The binder covers a surface of the cyclic di-GMP phosphodiesterase response regulator RpfG, from Flavobacteriaceae, where a helix bearing isoleucines and phenylalanines lies beside largely polar loops.

Target sequence: MNNLSFFLIDDDEIFQFIMKNTIAEISPDIKIKFFSDGEKGMDFLKQNLGAATNLPDIILLDVNMPFMDGWEFLKEYKSLQTQIKKDVNIYLLTSSNNPHDIAMAKEISELSGYLVKPISKEGIKNLITNFPTTKWYNNEF

Starting minibinder, 65 residues: MVHYNFPKGLNDEEIEAILEGISRSESRYKEAINEVFGDDEEMRKELLELLEEQYREIVKELLKQ

The two are predicted to dock like this:
């Protein structure tokens, strides 16, 4: 069970490069797919509901994106969730420890935690080791 | 690109706090770039330059408020 699939929904190209290289260093069996905005990520999920092998195990979701932000994505995901026939852990990405955003995130049952960007190699290893989980997680020390 | 959504009507103390947060975020990215691309000097250099430009634009946008 070491071939997990990640979706990164974030248009931050620098973070995408960091993640691509971090994942490759951890294991060649782990896959990651990139979406530059929430709408593209959501469209892909909707188009693949019947194909679990195309669906992610872990979604890393940026809050601050143009067009469909992370909060709007989660609102739509809630409607879709019952049609996704596998365990999916969603982590909200933030650039800062905004107490308001953190408090809001904790009220969303679809989320498994929040992470301050950029995520370290050890942070990614923790997400992999804990999958699947119902336990809330963040990467503050 | 790192995105920030700035509320309107920020006072000087709020702007200072946001600038400090931006600075900490940039520092974390620099550390990550140096760690992940330490063996690839050309890529590391390009990413650090892009990062600095992106954060410069973020600060400009904040100070327009």
């Amino acid at each position: 069970m070491n071939n997990l699939s990640f979706f990164l929904i974030d248009d931050d190209e620098i973070f995408q490069f960091i993640m691509k290289n971090t994942i490759a260093e951890i294991s060649p069996d782990i896959k990651i797919k990139f979406f530059s905005d929430g709408e593209k990520g959501m469209d892909f999920l909707k188009q693949n509901l019947g194909a679990a092998t195309n669906l992610p195990d872990i979604i890393l979701l940026d809050v601050n994106m143009p067009f469909m932000d992370g909060w709007e994505f989660l609102k739509e995901y809630k409607s879709l969730q019952t049609q996704i026939k596998k365990d999916v852990n969603i982590y909200l990405l933030t650039s800062s420890n905004n107490p308001h955003d953190i408090a809001m995130a904790k009220e969303i049952s679809e989320l498994s935690g929040y992470l301050v960007k950029p995520i370290s190699k050890e942070g990614i290893k923790n997400l992999i080791t804990n999958f699947p989980t119902t336990k809330w997680y963040n990467n503050e020390f | 690109m790192v995105h920030y959504n700035f509320p309107k009507g920020l006072n000087d103390e709020e702007i200072e706090a946001i600038l400090e947060g931006i600075s900490r975020s940039e520092s974390r990215y620099k550390e990550a770039i140096n760690e992940v691309f330490g063996d690839d000097e050309e890529m590391r250099k390009e990413l650090l330059e892009l990062l600095e430009e992106q954060y410069r634009e973020i600060v400009k946008e904040l100070l327009k408020q």

All structures and outcomes here are computational predictions, judged where the two proteins meet, and none is measured. Each mutant is made from the best binder so far, the incumbent, and compared with it.

## Mutant 1

Q: What do Ser25 to Asn, Leu50 to Lys and Lys64 to Ala do together?

A: Predicted binding is about the same, so the starting design remains the incumbent. In the second helix, Lys50 keeps leucine's packing against target Ile14 and adds a salt bridge to target Glu13, with no evident net benefit. Asn25 only grazes the target, and position 64 makes no lasting contact.

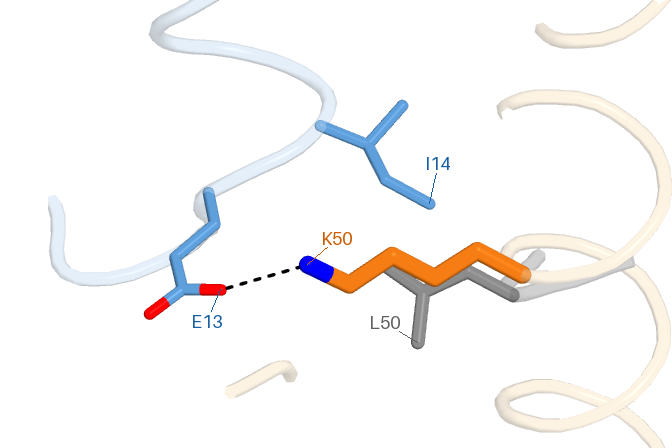
Leu50 to Lys, with the old side chain gray, the new one orange, and target Glu13 and Ile14 blue. Only one of the repeated predictions is pictured each time, with dashes for its possible hydrogen bonds; the text counts only contacts that most of the models share.

## Mutant 2

Q: What about Arg28 to Phe, Ile33 to Leu and Leu47 to Arg?

A: The mutant is predicted to bind far worse, and cannot be placed reliably. Arg28, in the first helix, hydrogen-bonds to the backbone of target Ser95 and Lys117, which a phenylalanine side chain cannot do. The other mutations, both beside target Ile14, may also contribute.

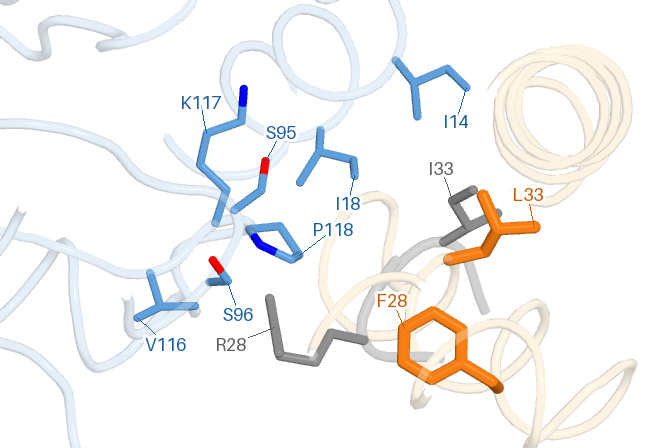
Arg28 to Phe and Ile33 to Leu, overlaid on the incumbent's pose, near target Ile14, Ser95 and Lys117.

## Mutant 3

Q: How do Tyr4 to Trp, Phe37 to Ala and Leu51 to Phe fare?

A: Much weaker binding is predicted. Trp4 still rests on target Ser95, but Ala37 loses the ring's contacts with target Phe17, Ile18 and Asn21, and Phe51 only brushes target Ile14. The binder shifts and trades hydrogen bonds, plausibly because hydrophobic packing is lost.

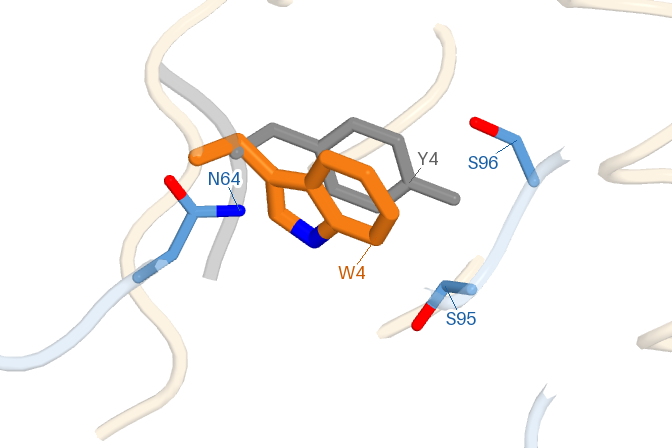
Tyr4 to Trp beside target Asn64, Ser95 and Ser96.

## Mutant 4

Q: What does Gln54 to Glu do?

A: It leaves predicted binding essentially unchanged and is not kept. Gln54 hardly reaches target Ile14. The glutamate sits near the like charge of target Asp12, apparently at little cost.

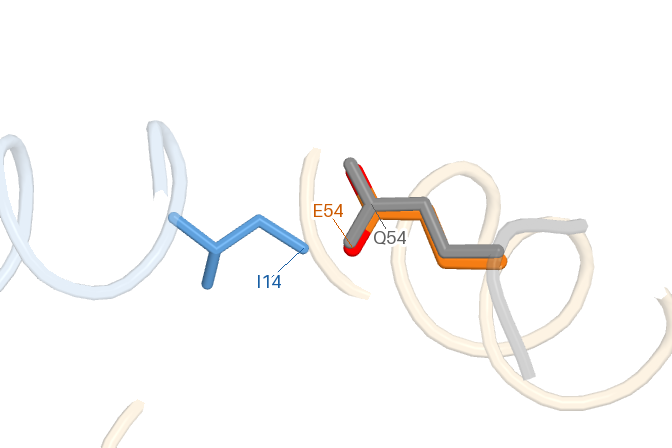
Gln54 to Glu near target Ile14.

## Mutant 5

Q: What follows from Tyr4 to Ser, Phe37 to Leu and Leu51 to Val?

A: This binder is predicted to bind far more weakly, with no dependable bound structure. All three side chains shrink, probably thinning the packing against target Ser95, Phe17 and Ile14, respectively.

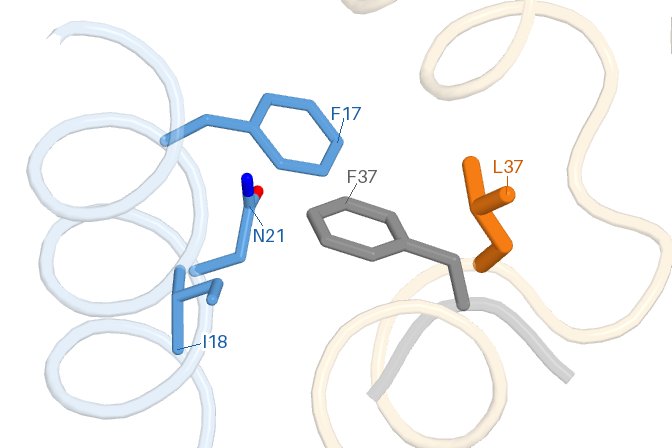
Phe37 to Leu beside target Phe17, Ile18 and Asn21.

## Mutant 6

Q: And Val2 to Arg, Tyr4 to Leu and Tyr29 to Glu?

A: The prediction is much worse binding, in an uncertain position. Tyr29 hydrogen-bonds to target Asp12 and nestles among target Ile14, Phe15, Ile18, Lys117 and Pro118. Glutamate would put a negative charge in greasy surroundings beside an aspartate, though its effect is not isolated.

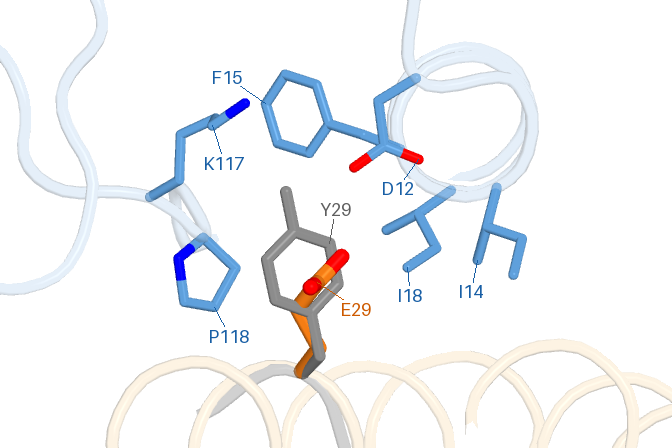
Tyr29 to Glu among target Asp12, Ile14, Phe15, Ile18, Lys117 and Pro118.

## Mutant 7

Q: What does Ile33 to Leu do alone?

A: It is predicted to bind far worse, and no trustworthy complex emerges. Ile33 lies against target Ile14. Leucine is the same size but branches farther from the backbone, so shape seems to matter here.

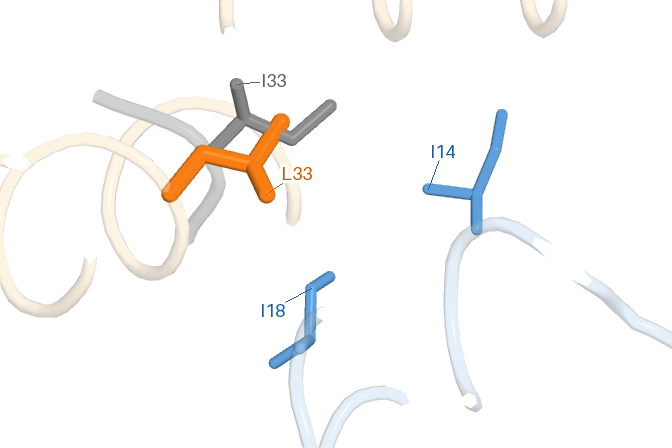
Ile33 to Leu, overlaid on the incumbent's pose, beside target Ile14 and Ile18.

## Mutant 8

Q: How do Asn5 to Gln, Tyr29 to Trp and Leu47 to Met compare?

A: Together they are predicted to weaken binding greatly. Trp29 keeps tyrosine's packing partners and Met47 settles against target Ile14 and Phe17. However, positions 5 and 29 lose their hydrogen bonds to target Asn64 and Asp12, and binder Phe37 leaves target Ile18. The added packing apparently cannot offset these losses.

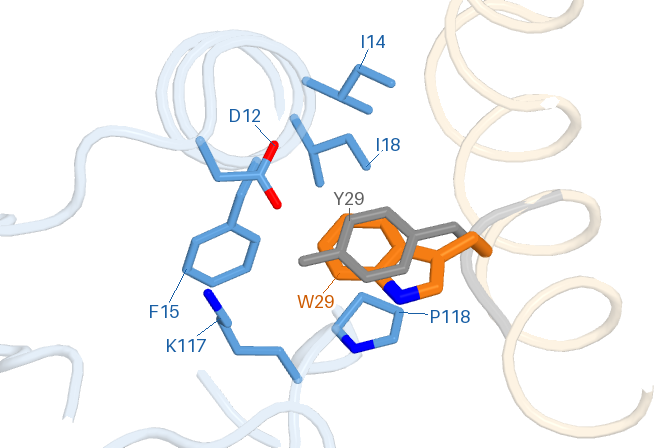
Tyr29 to Trp among target Asp12, Ile14, Phe15, Ile18, Lys117 and Pro118.

## Mutant 9

Q: What happens with Leu51 to Met?

A: The mutant is predicted to bind much more weakly. Methionine still meets target Ile14, and binder Met43 gains contact with target Phe17, so the contacts do not explain the drop.

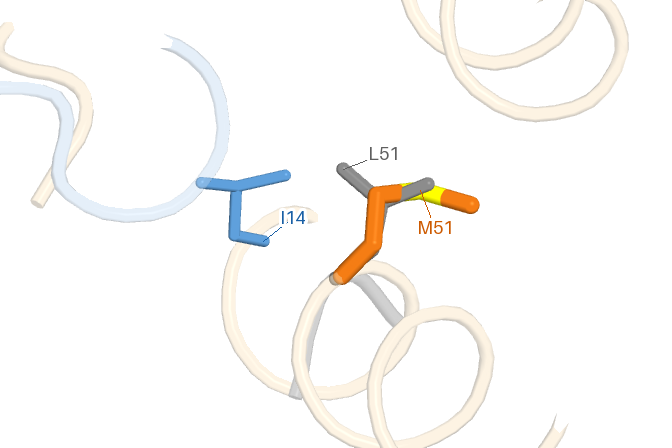
Leu51 to Met beside target Ile14.

## Mutant 10

Q: What about Leu47 to Lys?

A: Far worse binding is predicted, without a reliable placement. Leu47 only skims target Ile14, but a charge may be poorly tolerated beside that hydrophobic patch, or may disturb the binder's own helices.

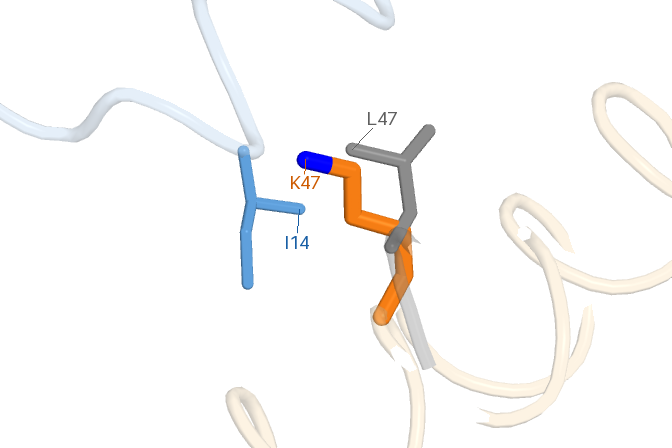
Leu47 to Lys near target Ile14.

## Mutant 11

Q: What comes of Asn5 to Gln, Phe37 to Arg and Met43 to Ile?

A: This combination is predicted to bind far worse, and its contacts are uncertain. Replacing the ring on target Phe17 and Ile18 with a charged side chain is one likely cause; disturbing the hydrogen bond from position 5 to target Asn64 is another.

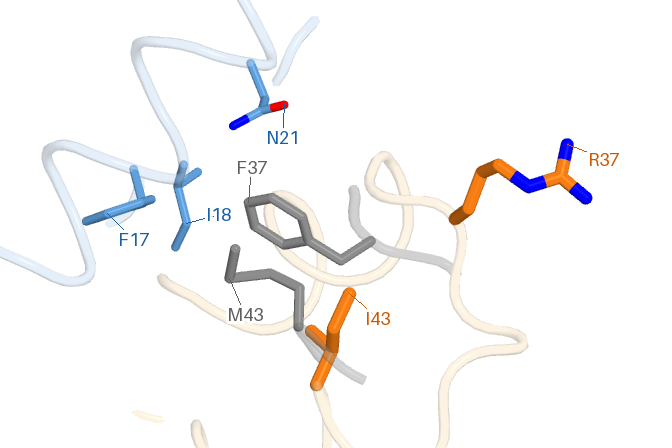
Phe37 to Arg and Met43 to Ile, overlaid on the incumbent's pose, near target Phe17, Ile18 and Asn21.

## Mutant 12

Q: How do His3 to Asn, Ile33 to Met and Leu50 to Ala fare?

A: Predicted binding is much weaker, with no clear docking arrangement. In the incumbent, His3 hydrogen-bonds to target Asp11 and leans on target Asn64 and Pro66, while binder Ile33 and Leu50 meet target Ile14. Either patch could be disrupted.

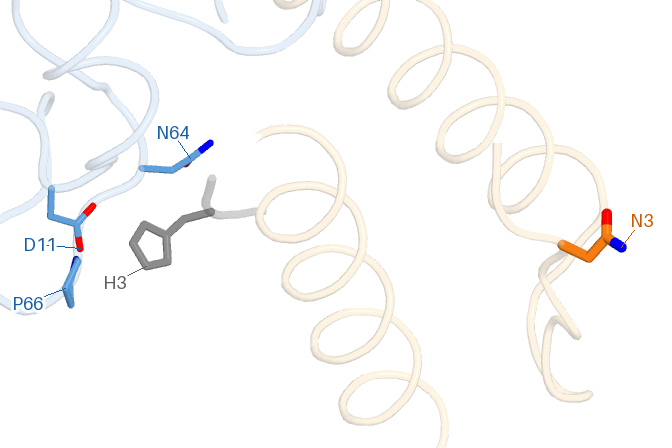
His3 to Asn, overlaid on the incumbent's pose, beside target Asp11, Asn64 and Pro66.

## Mutant 13

Q: And Leu47 to Val, Leu50 to Val and Leu51 to Glu?

A: The binder is predicted to bind far more weakly, and its position is unresolved. All three leucines border target Ile14; shortening two and charging the third probably spoils its hydrophobic cover.

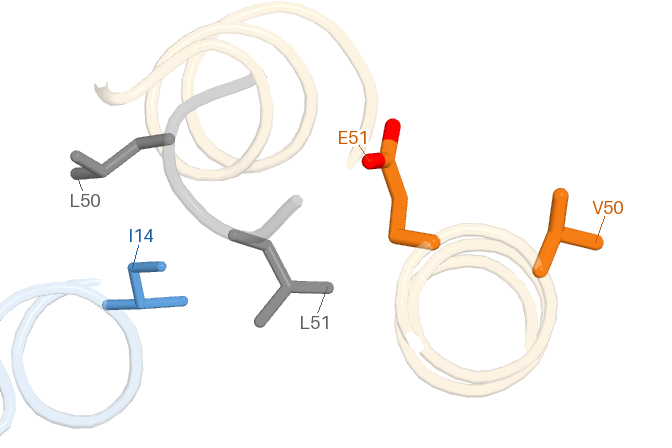
Leu51 to Glu and Leu50 to Val, overlaid on the incumbent's pose, beside target Ile14.

## Mutant 14

Q: What does Arg28 to Glu do?

A: It is predicted to bind much worse, yielding no dependable complex. Arginine rests on target Pro118 and hydrogen-bonds to the backbone of target Ser95 and Lys117. Glutamate is shorter, oppositely charged and unable to donate those bonds, which may explain the loss.

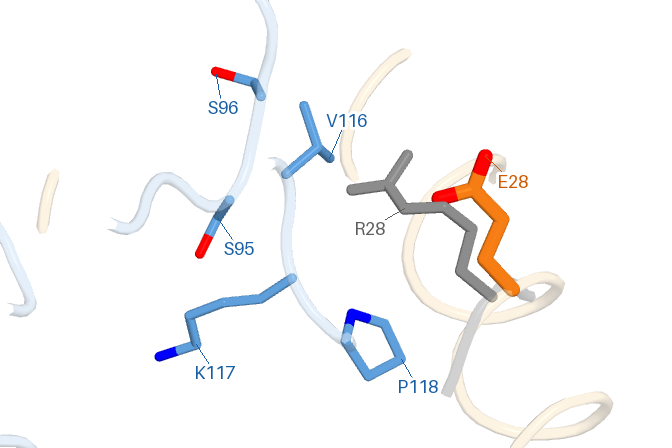
Arg28 to Glu, overlaid on the incumbent's pose, near target Ser95, Lys117 and Pro118.

## Mutant 15

Q: What happens with Val2 to Ile?

A: This mutant is predicted to bind more tightly and becomes the incumbent. Either loop residue only grazes target Asp12 and Ser95, so the benefit may be indirect. Binder Ser25 gains a hydrogen bond to the backbone of target Ser95, and binder Leu47 and Leu50 gain packing against target Phe17 and Glu13, respectively. Binder Tyr29 loses contact with target Phe15 and Ile18.

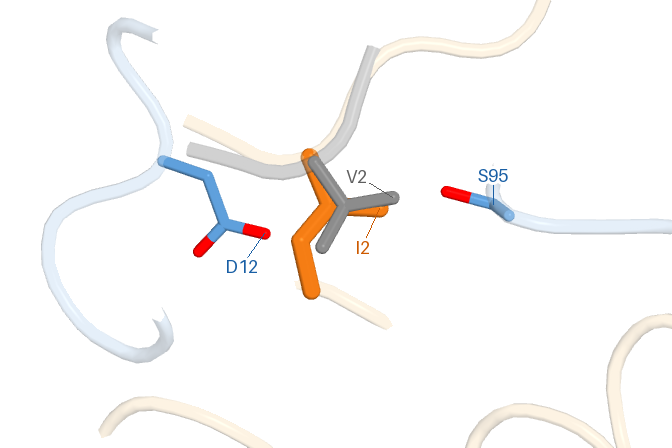
Val2 to Ile near target Asp12 and Ser95.

## Mutant 16

Q: What do Ser23 to Leu, Ser25 to Asn and Lys30 to Arg do together?

A: The result is predicted to bind better and takes over as incumbent, retaining Ile2. Asn25 keeps serine's hydrogen bond to the backbone of target Ser95, positions 23 and 30 make no lasting target contact, and binder Leu50 leaves target Glu13. The contacts do not explain the gain, and no single mutation can be credited.

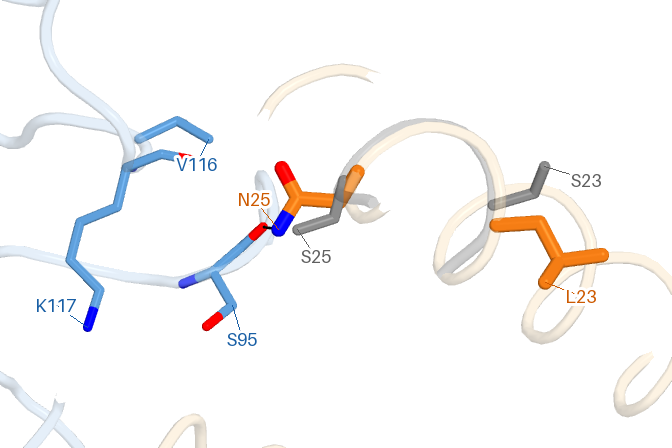
Ser25 to Asn and Ser23 to Leu, with target Ser95, Val116 and Lys117.

## Mutant 17

Q: What about Leu51 to Ser?

A: Far weaker binding is predicted, with no reliable placement, so the incumbent stays. Small, polar serine probably cannot replace leucine's packing against target Ile14.

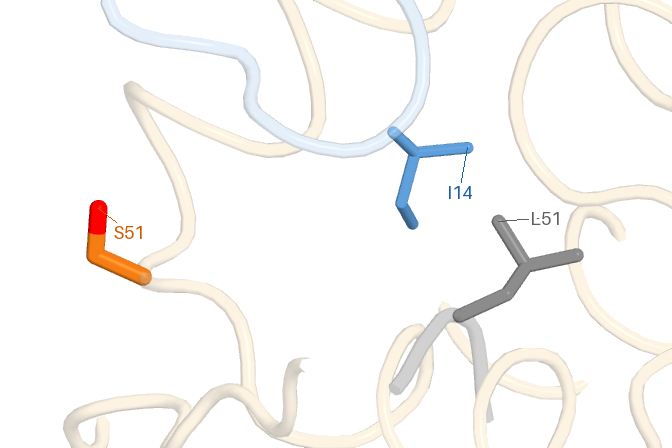
Leu51 to Ser, overlaid on the incumbent's pose, beside target Ile14.

## What the predictions favor

The best design carries Val2 to Ile, Ser23 to Leu, Ser25 to Asn and Lys30 to Arg. It has a confidently modelled interface and is predicted to bind more tightly than the start.

Final sequence: MIHYNFPKGLNDEEIEAILEGILRNESRYREAINEVFGDDEEMRKELLELLEEQYREIVKELLKQ

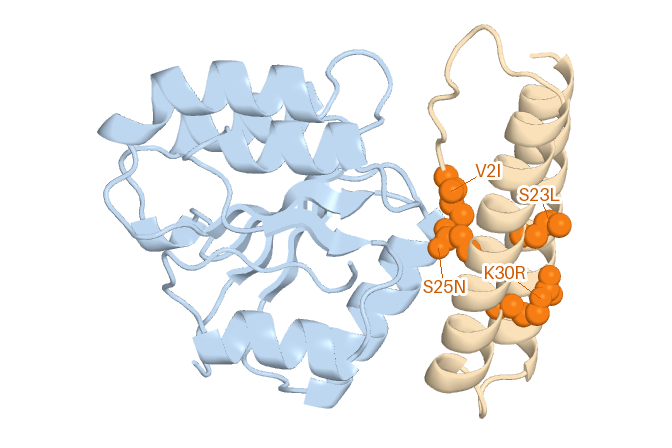
The final complex, with the target pale blue, the binder pale orange and the mutated side chains as orange spheres.

The predictions favor a closely fitted hydrophobic cover for the target helix: binder Ile33, Leu50 and Leu51 on target Ile14, and binder Phe37, Met43 and Leu47 on target Phe17. Around it, they favor hydrogen bonds from binder His3 and the Met1 backbone to target Asp11, from the aromatic binder Tyr29 to target Asp12, and from a small polar residue at binder position 25 to the backbone of target Ser95. Isoleucine is preferred to valine at binder position 2.

In the binder, the predictions disfavor lysine at 47, serine at 51 and even the mild swaps to leucine at 33 or methionine at 51. Glutamate at 28 is also disfavored, although Arg28 is not among the final design's main contacts. Tyr29 and Phe37 seem worth keeping, though their replacements appear only alongside other mutations. New charges seem tolerated at 50 and 54, without a predicted gain.